Substitutions in an antibody Fv against a glutaredoxin domain-containing protein

The starting design is an Fv set against a glutaredoxin domain-containing protein from Candidatus Comchoanobacteraceae, covering a helix and the loop that follows it. All structures here are computed, and so are the outcomes drawn from them; nothing is measured.

Target: MSVKIVLYSKSHCPYCVYAANLLNDLNLSFEEVKLKNDYEAIQALVERTGMRTLPQIFINDQLIGGYDDLKGLHDSGELSKMVS

Starting design: VH: DVQLQESGPSLVKPSQTLSLTCSVTGDSVTSKLRSWIRKFPGNRLEYMGFVNSEGRTGYNPSLKSRISITRDTSKNQYYLDLNSVTTEDTATYYCANGNFDYWGQGTLVTVSA VL: DIVLTQSPATLSVTPGNSVSLSCRASQSIEEYLHWYQQKSHESPRLLIKYANRLASGIPSRFSGSGSGTDFTLSINSVETEDFGMYFCQQDYDDVLTFGGGTKLEIK

Numbering is sequential along each chain. Binder residues are marked VH or VL, and unmarked residues are the target's.

VH Leu33 rests on Val46 and Glu47 and VH Phe50 on Gly50, while VH Asn52 and VH Arg56 hydrogen-bond to the backbone of Arg48 and Thr49, respectively. VL Tyr32, VL Tyr50 and VL Arg53 gather around Tyr39. The loop's Arg52 meets VH Gly98, VL Asp94 and VL Leu96, and forms a salt bridge with VL Asp91.

Trial 1. Assuming the binder acquires VH Asn52→Ala/VH Gly98→Asn, the predicted complex is less stable. No reliable pose emerges. Alanine cannot make the side-chain hydrogen bond to the Arg48 backbone, and replacing the glycine may crowd Arg52. Either could be responsible.

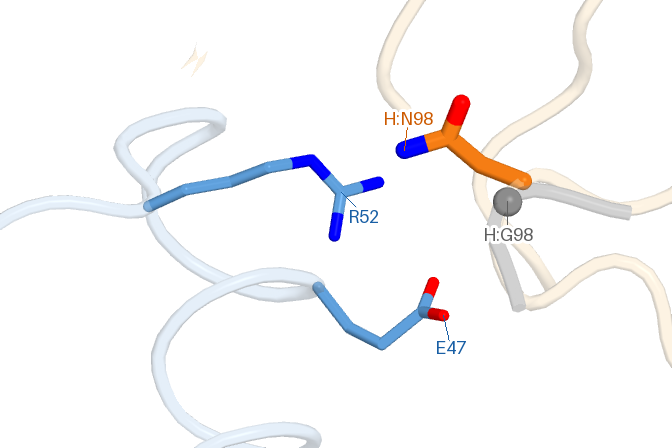
VH Gly98→Asn near Glu47 and Arg52, with the variant overlaid on the earlier pose (old side chain gray, new orange, target residues blue). Dashes in these pictures mark polar contacts in a single prediction; the text goes by what most predictions agree on, which may be fewer bonds.

Trial 2. Carrying VH Lys32→Arg/VH Asn52→Ser, the binder is predicted to attach far more firmly. The lysine only grazed Glu47, whereas arginine forms a salt bridge with it. Serine keeps the bond to the Arg48 backbone and also touches Thr49. VH Ser53 and VH Glu54 gain backbone-to-backbone hydrogen bonds with Glu47 and Arg48, though VH Arg56 loses its bond to Thr49. The smaller residue may let CDR-H2 settle against the helix end. This becomes the working design.

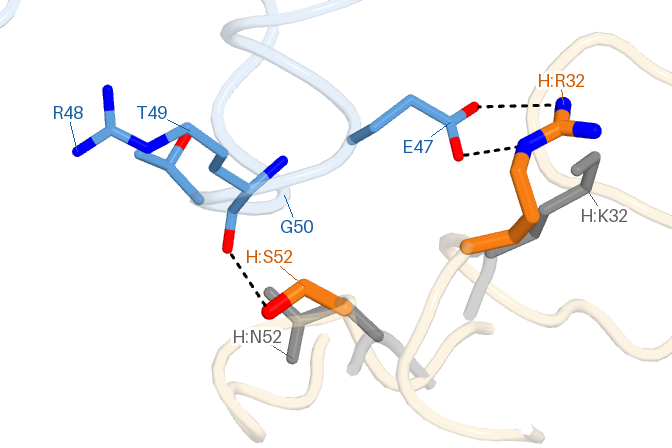
VH Asn52→Ser and VH Lys32→Arg beside Glu47, Arg48, Thr49 and Gly50.

Trial 3. Incorporating VH Arg32→Lys/VH Phe50→Thr is expected to reduce affinity. The Glu47 salt bridge disappears despite the retained charge, suggesting that arginine's reach and shape matter. Threonine also gives up the ring's contact with Gly50, so the cost may be shared.

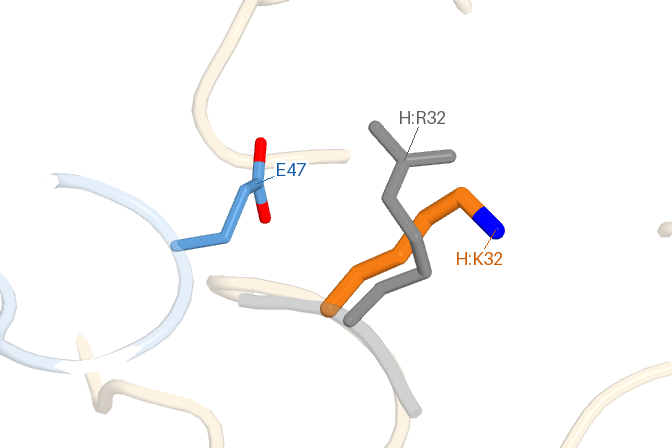
VH Arg32→Lys beside Glu47.

Trial 4. With VL Asp91→Val/VL Leu96→Phe, predicted binding suffers badly. The variant has no dependable pose. Both original residues lie against Arg52, and removing its acidic partner while adding a bulky ring plausibly leaves that charge poorly accommodated.

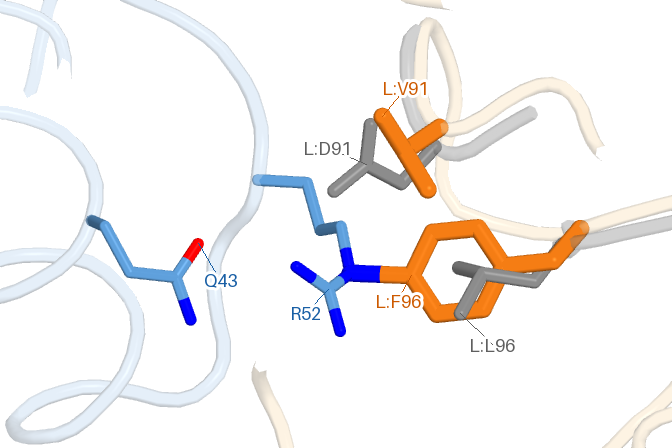
VL Asp91→Val and VL Leu96→Phe near Gln43 and Arg52.

Trial 5. Against the working design, VL Glu31→Leu/VL Tyr50→Met roughly ties on predicted affinity. Leucine drops the hydrogen bond to Tyr39, while methionine takes over the tyrosine's contact with that ring. VL Arg53 leaves Tyr39, but VL Asp91 gains a hydrogen bond to it. This patch seems able to trade partners. The working design is unchanged.

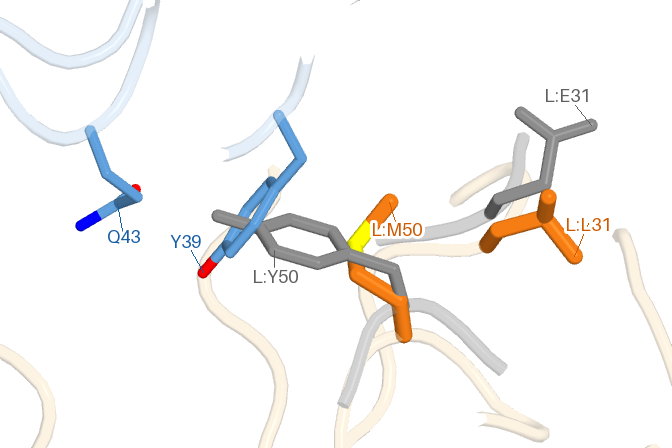
VL Tyr50→Met and VL Glu31→Leu near Tyr39 and Gln43.

Trial 6. Predicted binding strength for VH Leu33→Phe/VL Arg53→Tyr is far lower than for the working design. No convincing pose is found. The leucine sits against Val46 and Glu47 with its backbone bonded to the latter, so a larger ring could push the partners apart. The arginine's contact with Tyr39 is also at stake.

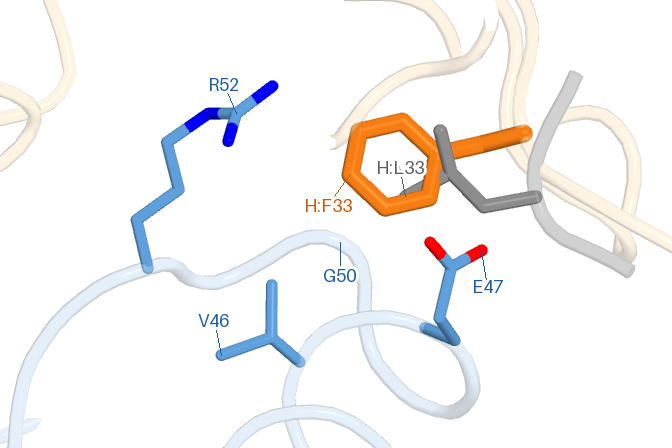
VH Leu33→Phe among Val46, Glu47, Gly50 and Arg52.

Trial 7. If the binder takes on VH Ser53→Asn/VL Asp94→Tyr, the modelled complex is much less stable. Asparagine keeps the backbone pairing with Glu47 but not serine's additional hydrogen bond. Tyrosine loses the bond to the Arg52 backbone and finds no lasting partner. The VH Glu54 backbone bond, VH Ser52's contact with Thr49 and VL Tyr32's with Tyr39 also go, suggesting a general loosening.

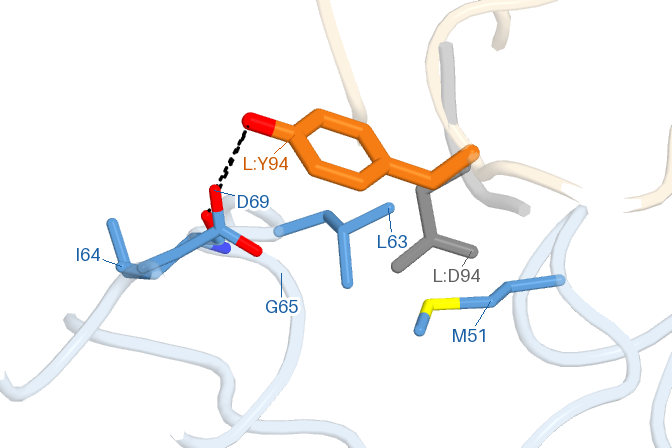
VL Asp94→Tyr with Met51, Leu63, Ile64, Gly65 and Asp69, the old binder overlaid on the new pose.

Trial 8. With VH Ser52→Ile/VH Ser53→Asp/VH Glu54→Gln, the binder is expected to hold much less firmly. Isoleucine still touches Thr49 but has no hydroxyl for the Arg48 backbone. Aspartate loses hold of Glu47, perhaps through charge repulsion, and glutamine gives up both the salt bridge and the backbone bond with Arg48. The pose shifts, and VH Arg56 comes away from Thr49 and Leu63.

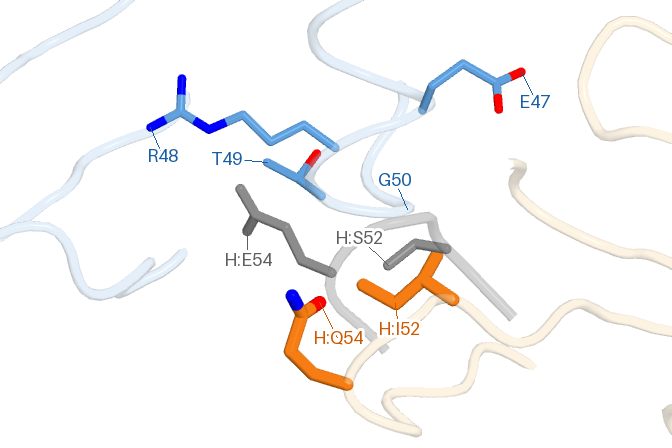
VH Ser52→Ile and VH Glu54→Gln beside Glu47, Arg48, Thr49 and Gly50.

Trial 9. Introducing VH Ser53→Thr/VL Asp94→Asn/VL Val95→His leaves predicted affinity about the same. Threonine preserves serine's bonds and adds contact with Glu47, and asparagine preserves the bond to the Arg52 backbone. Neither residue at VL 95 steadily reaches the target. VH Glu54 loses its backbone bond, but the chemistry is largely conserved. These substitutions are not kept.

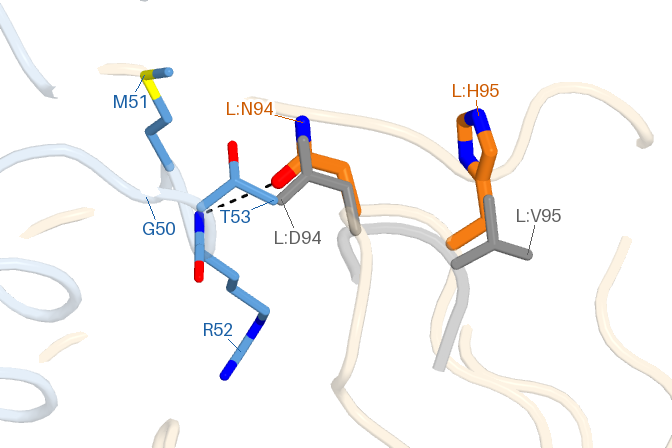
VL Asp94→Asn and VL Val95→His near Gly50, Met51, Arg52 and Thr53.

Trial 10. As for VH Arg56→Phe/VL Asp93→Glu, computed binding suffers. Phenylalanine lies against Thr49 and Leu63 as arginine did, and glutamate, like aspartate, only brushes Arg52 and Thr53. The contacts do not explain the decline.

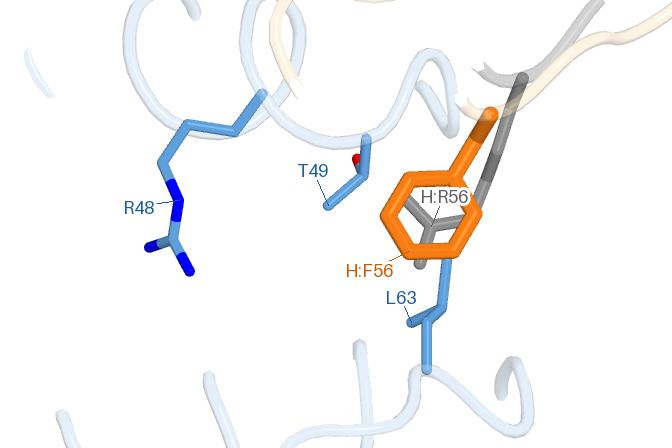
VH Arg56→Phe near Arg48, Thr49 and Leu63.

Trial 11. Compared with the working design, VH Arg32→Gly/VH Phe50→Tyr/VH Ser53→Ala loses on predicted affinity. Tyrosine adds a hydrogen bond to the Gly50 backbone, VH Asn99 gains one to Glu47, and VL Arg53 pairs with Glu40. However, glycine forfeits the Glu47 salt bridge and alanine the hydroxyl's bond to that residue's backbone. Those losses apparently outweigh the gains.

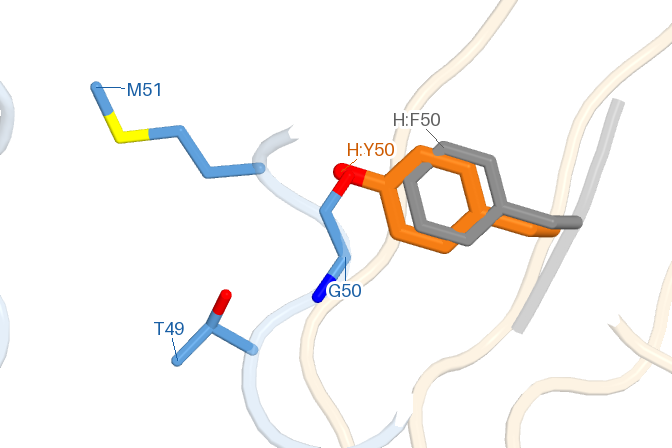
VH Phe50→Tyr beside Thr49, Gly50 and Met51.

Trial 12. For VH Leu33→Trp/VL Tyr32→Asp, modelled binding strength is far below the working design's. No trustworthy pose results. As in trial 6, an aromatic residue replaces the leucine against the helix, which points to limited room there. Aspartate also removes a ring from beside Tyr39, so the cause remains uncertain.

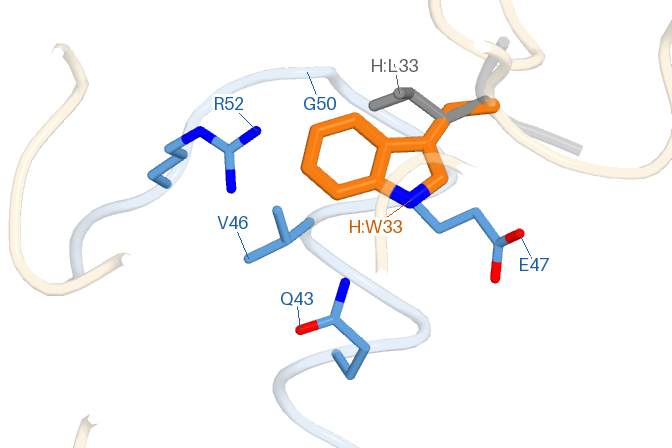
VH Leu33→Trp among Gln43, Val46, Glu47, Gly50 and Arg52.

Trial 13. Given VH Ser53→Val/VL Asp93→Tyr, the predicted complex is more stable. Valine lacks the hydroxyl but retains the backbone pairing with Glu47 and nestles against Glu47 and Arg48. That packing may repay the lost hydrogen bond. The tyrosine only skims Arg52, so its share is unclear. VH Arg56 leaves Thr49 and VL Asp94 loses its bond to Arg52. Both substitutions enter the working design.

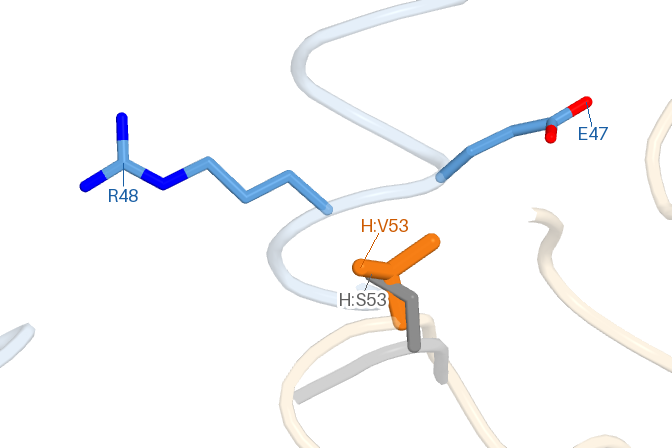
VH Ser53→Val beside Glu47 and Arg48.

Trial 14. Bearing VH Gly98→Asn/VL Tyr32→Phe, the binder is predicted to attach less firmly. Asparagine makes only glancing contact, as glycine did, and phenylalanine still meets Tyr39. Elsewhere, VH Asn99 leaves Gln43 and VL Lys49 loses a salt bridge with Glu40. Together with trial 1, this hints that VH 98 has little use for the added side chain, though it never changes alone.

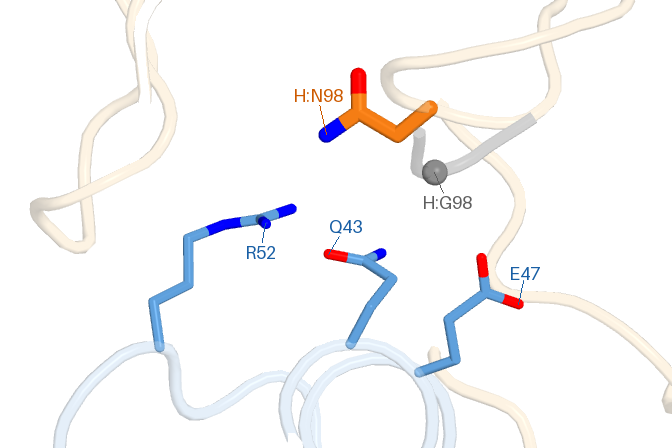
VH Gly98→Asn near Gln43, Glu47 and Arg52.

Trial 15. Adopting VL Tyr93→Phe/VL Asp94→Ser should, by the prediction, reduce affinity. Phenylalanine finds new contact with Lys10 and Leu54, while serine stays as peripheral to Arg52 as aspartate was. The salt bridge from VL Lys49 to Glu40 is lost again, which may offset the new packing.

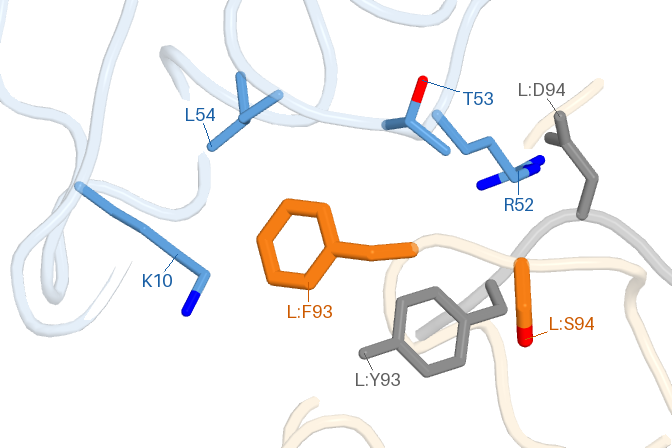
VL Tyr93→Phe and VL Asp94→Ser with Lys10, Arg52, Thr53 and Leu54, the old binder overlaid on the new pose.

Trial 16. With VH Arg56→Tyr/VL Tyr50→Arg/VL Asp94→Asn, predicted binding improves. VH Tyr56 covers both Thr49 and Leu63 and hydrogen-bonds to the Leu63 backbone, which the phenylalanine of trial 10 could not do. VL Arg50 maintains contact with Tyr39. VL Asn94 now lies against Arg52 and hydrogen-bonds to it and to the Gly50 backbone, although the same substitution was part of a tie in trial 9. These gains seem to outweigh the lost contacts of VH Val53 with Arg48, VH Asn99 with Gln43 and VL Glu31 with Tyr39. All three substitutions are kept.

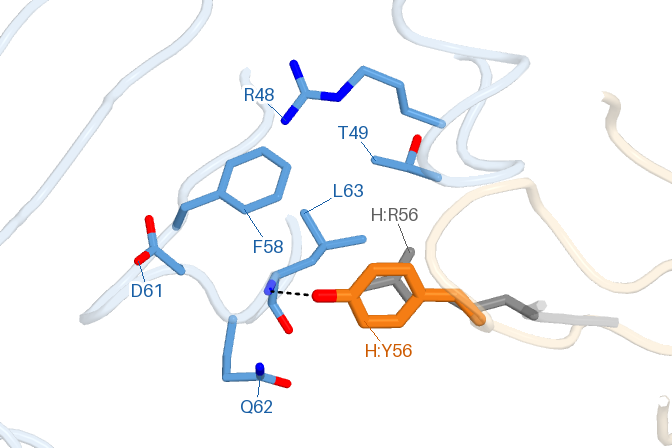
VH Arg56→Tyr with Arg48, Thr49, Phe58, Asp61, Gln62 and Leu63.

The best design overall is that of trial 16, which also carries the substitutions from trials 2 and 13. Its interface is confidently modelled, and its predicted binding is far better than the starting design's.

Final design: VH: DVQLQESGPSLVKPSQTLSLTCSVTGDSVTSRLRSWIRKFPGNRLEYMGFVSVEGYTGYNPSLKSRISITRDTSKNQYYLDLNSVTTEDTATYYCANGNFDYWGQGTLVTVSA VL: DIVLTQSPATLSVTPGNSVSLSCRASQSIEEYLHWYQQKSHESPRLLIKRANRLASGIPSRFSGSGSGTDFTLSINSVETEDFGMYFCQQDYYNVLTFGGGTKLEIK

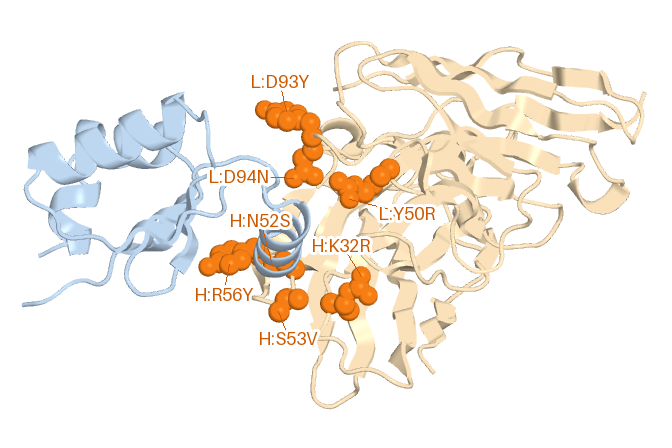
The whole final complex, with the target pale blue, the binder pale orange and side chains that differ from the start as orange spheres.

So what does this target want? Since the substitutions came in groups, individual preferences are inferences. At the helix end, the predictions favor arginine at VH 32 for Glu47, leucine at VH 33, and a CDR-H2 that pairs with exposed target backbone: a small hydroxyl at VH 52, compact valine at VH 53 and glutamate at VH 54 for Arg48. They favor a ring at VH 50 over Gly50, and one with a hydroxyl at VH 56 for Thr49 and Leu63.

Around Arg52, they favor aspartate at VL 91, leucine at VL 96 and asparagine at VL 94, with tyrosine alongside at VL 93 touching Thr53. Tyr39 keeps an aromatic neighbor at VL 32 but accepts varied partners at VL 50. The predictions argue against aromatics at VH 33, asparagine at VH 98, tyrosine at VL 94, stripping CDR-H2 of its hydrogen bonds, and surrounding Arg52 with nonpolar bulk at the cost of its acidic partner.